Minibinder variants against a GntR family transcriptional regulator

The starting design is a 72-residue minibinder modelled against a GntR family transcriptional regulator from Mycobacteroides abscessus. None of these binders has been made or tested, so every structure and binding effect is a prediction.

Target sequence: MRIRRHAAVADGIAEQIRTGALPAGTRLPTHRALAARHGIAVATASRVYRDLTASGLVVGAPRRGTLVRGLRGFARLAPPRLSAGPRPRARCV

Starting design: SEAEIRRKILRLFRWLRRELRRQGRGTPGSKRGSSAYTYFFLGLNAFVRRQLPELSAAEIDRLVAAIIAENA

Predicted structure:
Amino acid sequence: MRIRRHAAVADGIAEQIRTGALPAGTRLPTHRALAARHGIAVATASRVYRDLTASGLVVGAPRRGTLVRGLRGFARLAPPRLSAGPRPRARCV
Amino acid sequence: SEAEIRRKILRLFRWLRRELRRQGRGTPGSKRGSSAYTYFFLGLNAFVRRQLPELSAAEIDRLVAAIIAENA
């Protein structure tokens, strides 16, 4: 039902990131190139990239443009352990 | 048991929701297919895979999606 909406373009890119078609570190097209590729205004392309950045899927880097983050945003997080207590070395609990 | 596994995934879900909210990132309540949902899904999937290596990829996808849908 949706036609020429920034959300549809953003969702398509998100799906490519989810499936691995756009791996971490991939440089996405410029805002103008994205706009041309999808037949949308440059302002709409900028909104697409703003939404992807806010979600955490991509990051803007000075002089490098917009890059796919992938799982990099999770690399420094320390999740709770799902088993009882800390896990020692493999030989011992 | 699946009940124990679901409890473990729910614990990771609650922790990750808190972490991403603190960062101002997307939430698990976003529509499936959206950027915010996708980022949360990828993170939770990755952490479940790391801590519950006995689960297949298909099992993890199903359980993660179910936990997000039930608790979003």

Binder helix 1 lies along a target loop, with K8, R11, L12 and W15 covering the stretch from target L77 to L82. From helix 2, binder Q51 hydrogen-bonds to the backbone of the same loop. Binder T38, Y39, F41 and L42 meet a surface formed by target A14, R18, S55, G56, L57 and F74. In the loop between these two helices, binder R25 rests against target G56.

Design 1. Given W15->V, the variant is expected to fall far short of the starting baseline in binding the target. Binder W15, in helix 1, spreads its ring across target L77, A78, P79 and P80, whereas the valine variant has no reliable bound pose. Prolines pack well against aromatic faces, and valine is probably too small to cover this stretch. W15 stays.

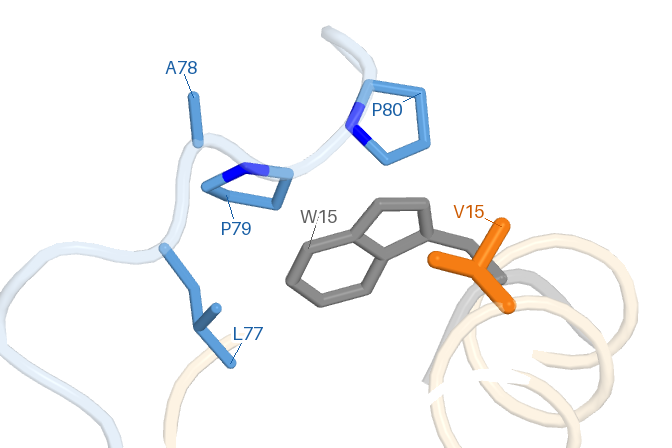
W15->V is laid onto the earlier pose beside target L77, A78, P79 and P80, with the old side chain gray, the new one orange and the target residues blue. Dashes in these pictures mark polar contacts in a single prediction; the discussion ignores those that don't recur across predictions.

Design 2. If the binder takes on G26->P + R32->Q, its predicted engagement with the target is enhanced. Both positions lie in the binder's connecting loop. G26 has no lasting contact, while P26 packs against target S55; position 32 has no steady partner as either residue. Proline may stiffen the loop as well as add surface, but the two effects are not separated. This design becomes the baseline.

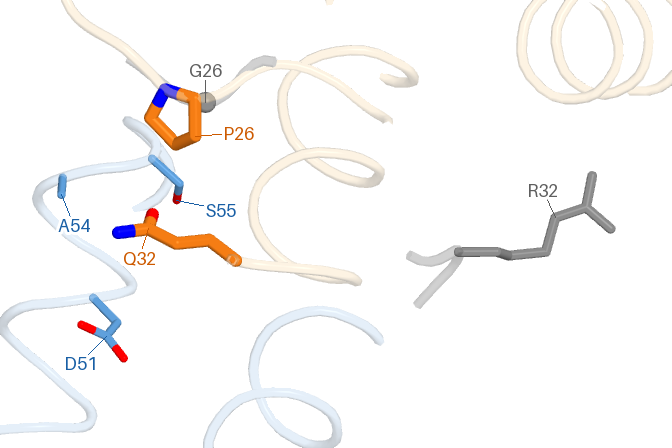
G26->P + R32->Q is shown with target D51, A54 and S55.

Design 3. Judged against the baseline, Y39->H + L42->I confers greatly diminished predicted binding. In helix 2, binder Y39 lies against target S55, G56, L57 and F74, and binder L42 grazes target I17, R18, L57, L71 and F74. The variant cannot be placed with confidence. A smaller, more polar ring and a beta-branched side chain could each disturb this packing. Neither is kept.

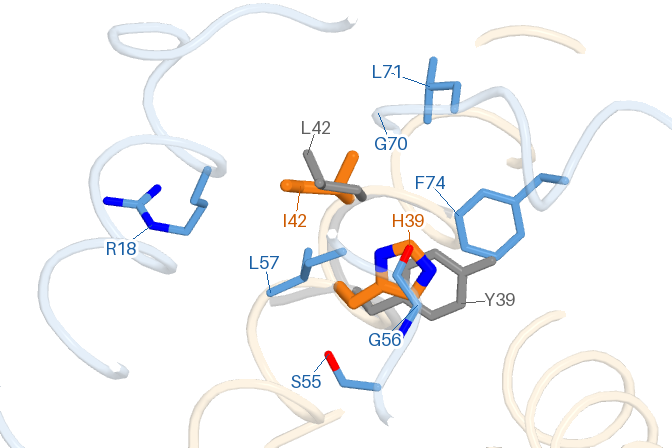
Y39->H + L42->I is overlaid on the earlier pose among target R18, S55, G56, L57, L71 and F74.

Design 4. Should the binder carry Q32->R + Y39->R, its affinity is predicted to fall steeply. Loop residue Q32 has no steady contact to lose, whereas Y39 covers target S55, G56, L57 and F74. No dependable pose emerges. Placing a charge on that largely nonpolar patch is the likelier cause, though the pair alone cannot establish it. The baseline stands.

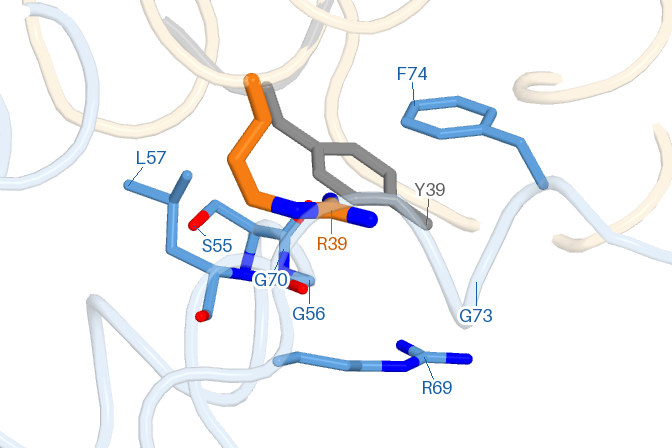
Y39->R is overlaid on the earlier pose near target S55, G56, L57, R69 and F74.

Design 5. Given S35->P, the variant is expected to surpass the baseline in binding by a wide margin. Binder S35, early in helix 2, only brushes target A14, L52, S55 and L57. Proline settles against target A10 and L52, and binder R25 gains packing against target G56. The nonpolar ring plausibly fits this patch better than a hydroxyl, and proline is usually well tolerated in a helix's first turn. P35 joins the baseline.

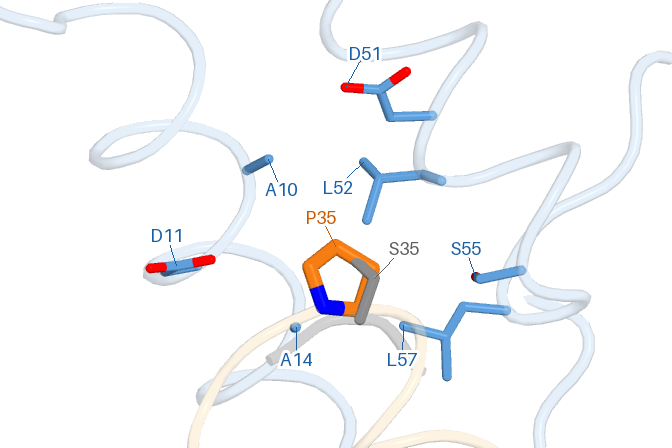
S35->P is shown with target A10, D11, A14, L52, S55 and L57.

Design 6. If the binder takes on R25->H, its modelled engagement is severely impaired. Loop residue R25 hydrogen-bonds to the backbone of target T53 and A54 and rests on target G56. Histidine keeps only the A54 bond, and binder Q51 loses its packing against target R81. Arginine's reach seems to outweigh any repulsion from nearby target R69. R25 is retained.

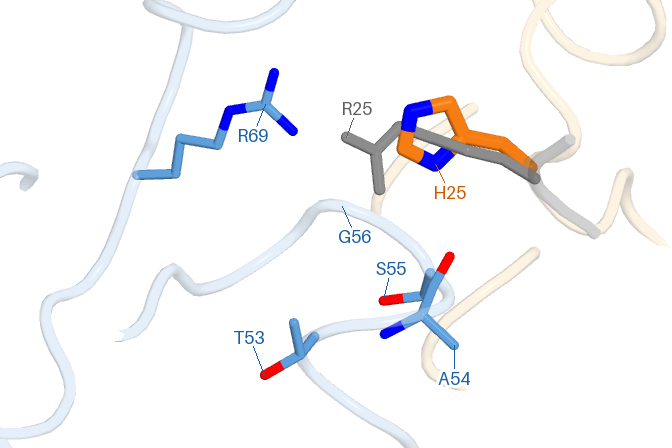
R25->H is shown with target T53, A54, S55, G56 and R69.

Design 7. Judged against the baseline, G33->H confers improved predicted binding. Loop residue G33 skims target D11 and A14, while histidine packs against target E15 and hydrogen-bonds to it. Nearby, binder P35 gains contact with target D11, binder Y37 meets target R18, and binder T38 bonds to the backbone of target A14. Binder L16, E19 and R25 lose contacts with target F74, L77 and T53, respectively. A polar partner for the glutamate and a closer fit along its helix apparently repay those losses. H33 is carried forward.

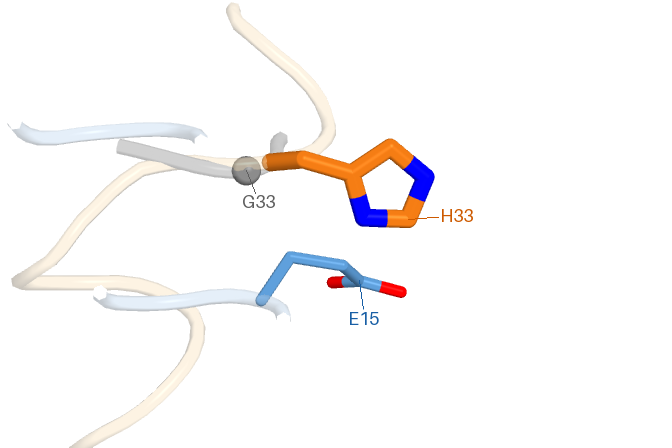
G33->H is shown with target E15.

Design 8. Should the binder carry Y39->R alone, its computed affinity drops sharply. In the current baseline, Y39 supplements its packing with a hydrogen bond to the backbone of target G73. Arginine still reaches target G56, L57 and F74, but gives up that bond and target S55, and sits near the positive charge of target R69. Binder L42 also loses target F74. Repulsion and poorer fit probably both contribute, and the substitution is dropped.

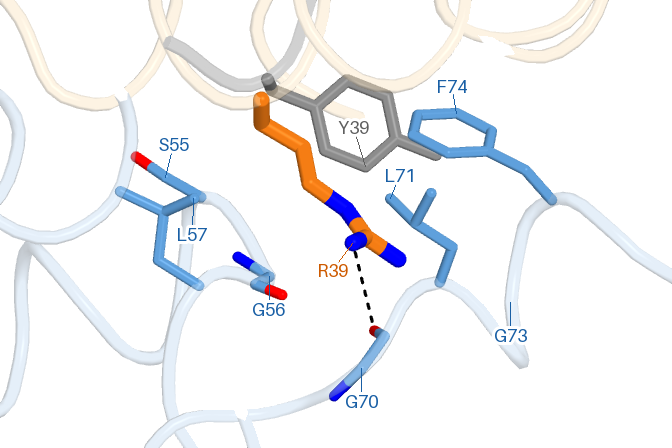
Y39->R is shown with target S55, G56, L57, G73 and F74.

Design 9. Given Y39->L, binding is expected to fall well short of the baseline. Leucine keeps target G56, L57 and F74 but loses target S55 and the G73 bond. Binder P35, Y37 and L42 shed contacts, although binder L16 regains target F74. Since an uncharged replacement also fares badly, this helix 2 site appears to need tyrosine's ring, its hydroxyl or both. Y39 stays.

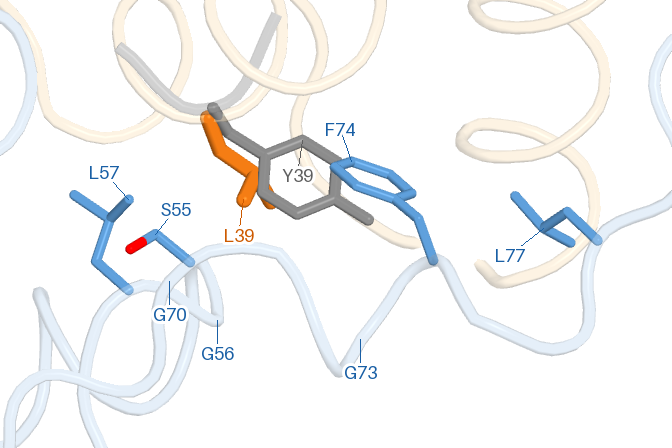
Y39->L is shown with target S55, G56, L57, G73, F74 and L77.

Design 10. If the binder takes on A46->V, its engagement is predicted to be greatly impaired. In helix 2, A46 lightly touches target L71; in the variant, both V46 and binder L42 pack against it. However, binder Y39 loses its bond to target G73, and binder L42 and P35 lose target F74 and D11, respectively. The added bulk may nudge the helix out of position. A46 is kept.

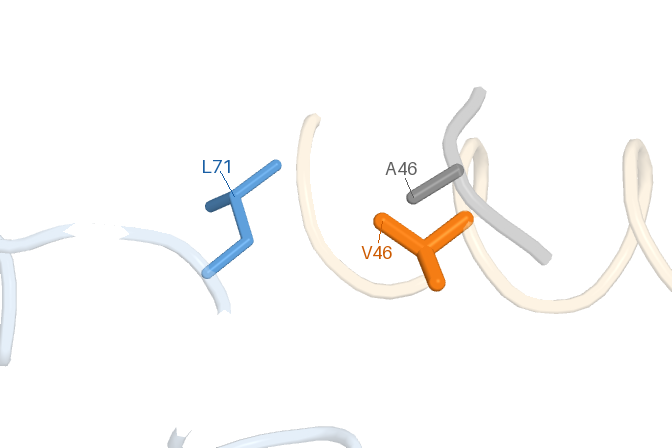
A46->V is shown with target L71.

Design 11. Judged against the baseline, R11->Y + R25->M confers much weaker modelled binding. In helix 1, R11 lies against target P80 and bonds to the backbone of target R81. Tyrosine contacts target P80 and L82 without that bond. In the binder loop, M25 grazes target A54, S55 and G56, just as R25 does in this baseline. Binder P35, Y37 and T38 also lose contacts. The missing backbone bond may matter, but neither substitution is isolated, and both are discarded.

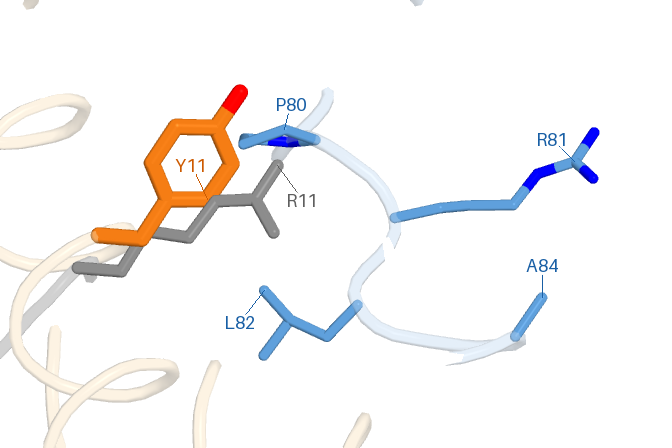
R11->Y is shown with target P80, R81, L82 and A84.

Design 12. Should the binder carry N45->S, its affinity is expected to fall substantially. Neither residue holds a steady target contact at this helix 2 position, so direct contacts do not explain the result. Elsewhere, binder P35, Y37 and T38 lose interactions with target D11, R18 and A14, respectively, while binder L16 and R25 gain others. The effect may be indirect. N45 remains.

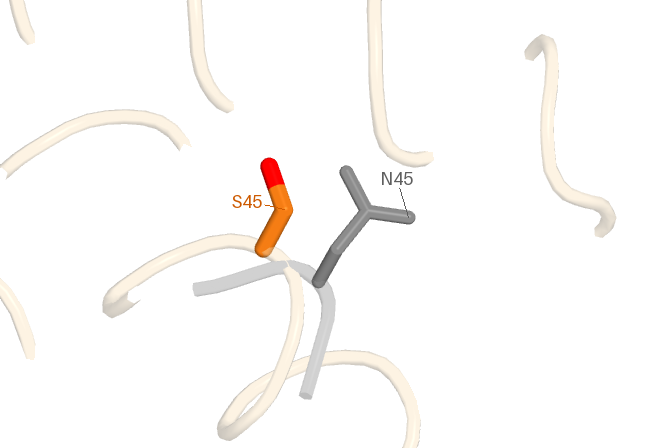
N45->S is shown with no target residue close enough to be drawn.

Design 13. Given Y37->H + L42->G, the variant is expected to bind far less well than the baseline. Both original helix 2 residues lean on target R18, and L42 also meets target F74. The variant yields no trustworthy pose. Glycine removes a nonpolar side chain and may loosen the helix, while histidine offers a smaller ring; either could contribute. The baseline is unchanged.

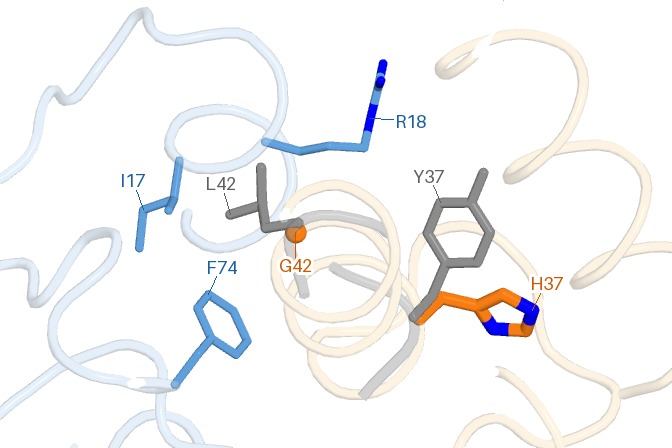
Y37->H + L42->G is overlaid on the earlier pose beside target I17, R18 and F74.

Design 14. If the binder takes on L42->R, its computed engagement is heavily impaired. Leucine's contacts with target R18 and F74 give way to packing against target I17 and L71 and a bond to the backbone of target R69. Binder Y39 loses its bond to target G73. Despite the new contacts, a long cation probably suits this site poorly, given its nonpolar residues and nearby arginines. L42 stays.

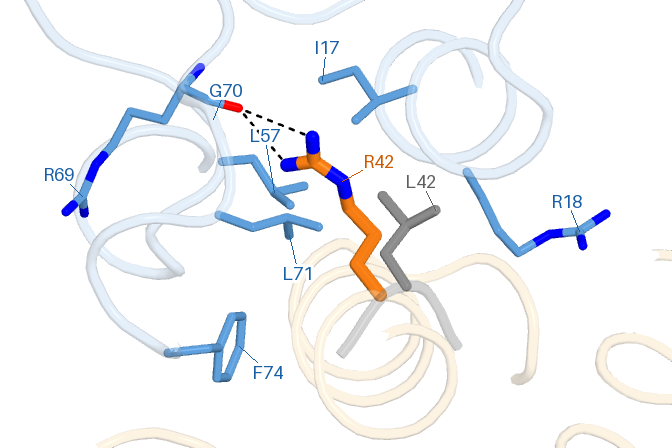
L42->R is shown with target I17, R18, R69, L71 and F74.

Design 15. Judged against the baseline, F41->G confers far poorer predicted binding. The helix 2 ring lies against target R18, and glycine offers no lasting contact in its place. Binder Y37 also leaves target R18, binder H33 loses its bond to target E15, and binder P35 loses target D11. F41 may brace this whole region through packing, helix stability or both. It is retained.

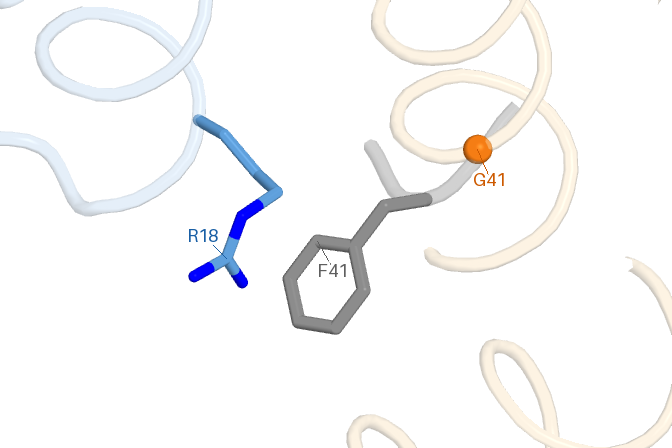
F41->G is shown with target R18.

Design 16. Should the binder carry R11->Q + R25->K, its modelled affinity falls steeply. In helix 1, Q11 touches target L82 but loses target P80 and the bond to the R81 backbone. In the loop, K25 packs against target S55, with its charge near target R69. Binder Y39 also loses its bond to target G73. As in design 11, both arginines change together, so the cost cannot be divided between them. Neither substitution is adopted.

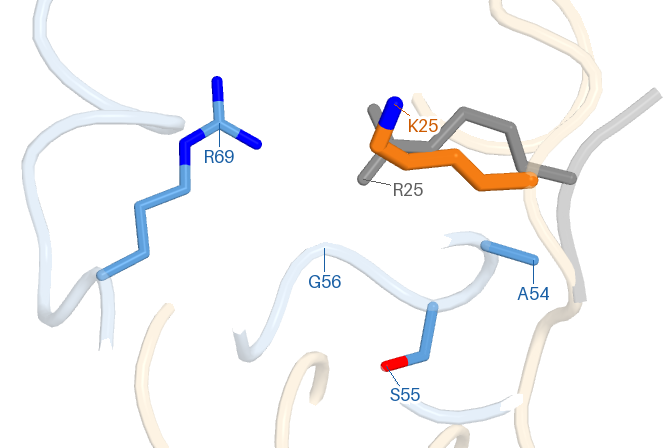
R25->K is shown with target A54, S55, G56 and R69.

Design 17. Given Q51->Y, the variant is expected to trail the baseline in binding by a large margin. From helix 2, Q51 hydrogen-bonds to the backbone of target P80 and L82 and packs against target R81 and L82. Tyrosine contacts target P79 and L82 but makes neither bond. An amide that both donates and accepts hydrogen bonds probably matches this exposed backbone better than a bulky ring. Q51 stays.

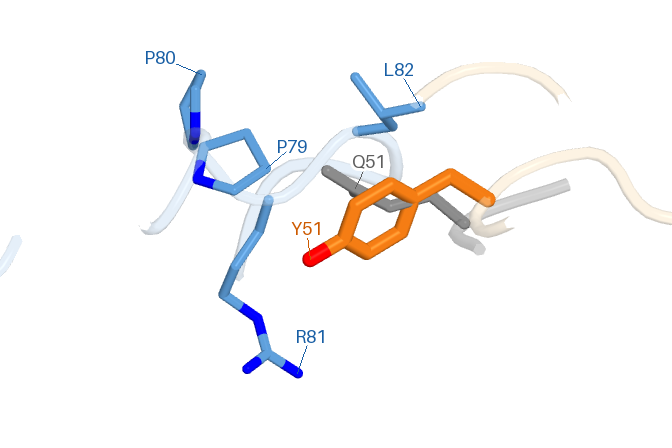
Q51->Y is shown with target P79, P80, R81 and L82.

The best overall is design 7, which carries G26->P + R32->Q + G33->H + S35->P relative to the start. It is predicted to bind far better than the starting design. Its interface is modelled with confidence and includes a salt bridge between binder K31 and target D11.

Final design: SEAEIRRKILRLFRWLRRELRRQGRPTPGSKQHSPAYTYFFLGLNAFVRRQLPELSAAEIDRLVAAIIAENA

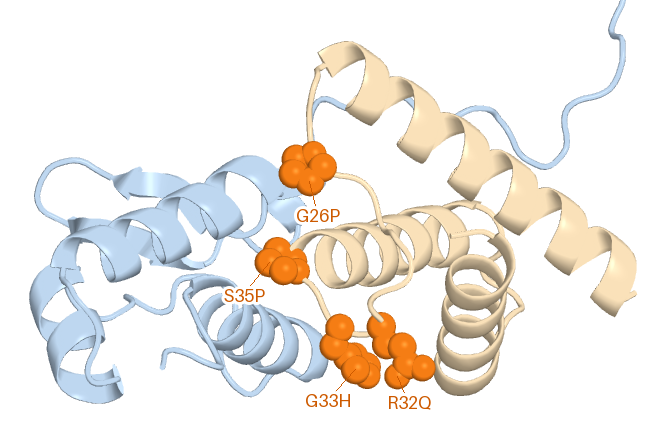
The whole final complex is shown with the target pale blue, the binder pale orange and the side chains that differ from the start as orange spheres.

Along the target loop from L77 to L82, the predictions favor a broad aromatic face at binder W15 and a backbone-bonding amide at binder Q51. Binder R11 may help there too, although it is never varied alone. In helix 2, they favor tyrosine at 39 over target S55 to L57 and F74, phenylalanine at 41 against target R18, leucine at 42 and a small alanine at 46. N45 is preferred to serine for unclear reasons.

Around the binder's connecting loop, the predictions favor proline at 35 against target A10 and L52, histidine at 33 facing target E15, the P26 and Q32 pair, and arginine over histidine at 25. They argue against shrinking the interface aromatics, placing positive charge at binder 39 or 42, and adding packing at the expense of hydrogen bonds to the backbone of target G73, P80 and L82.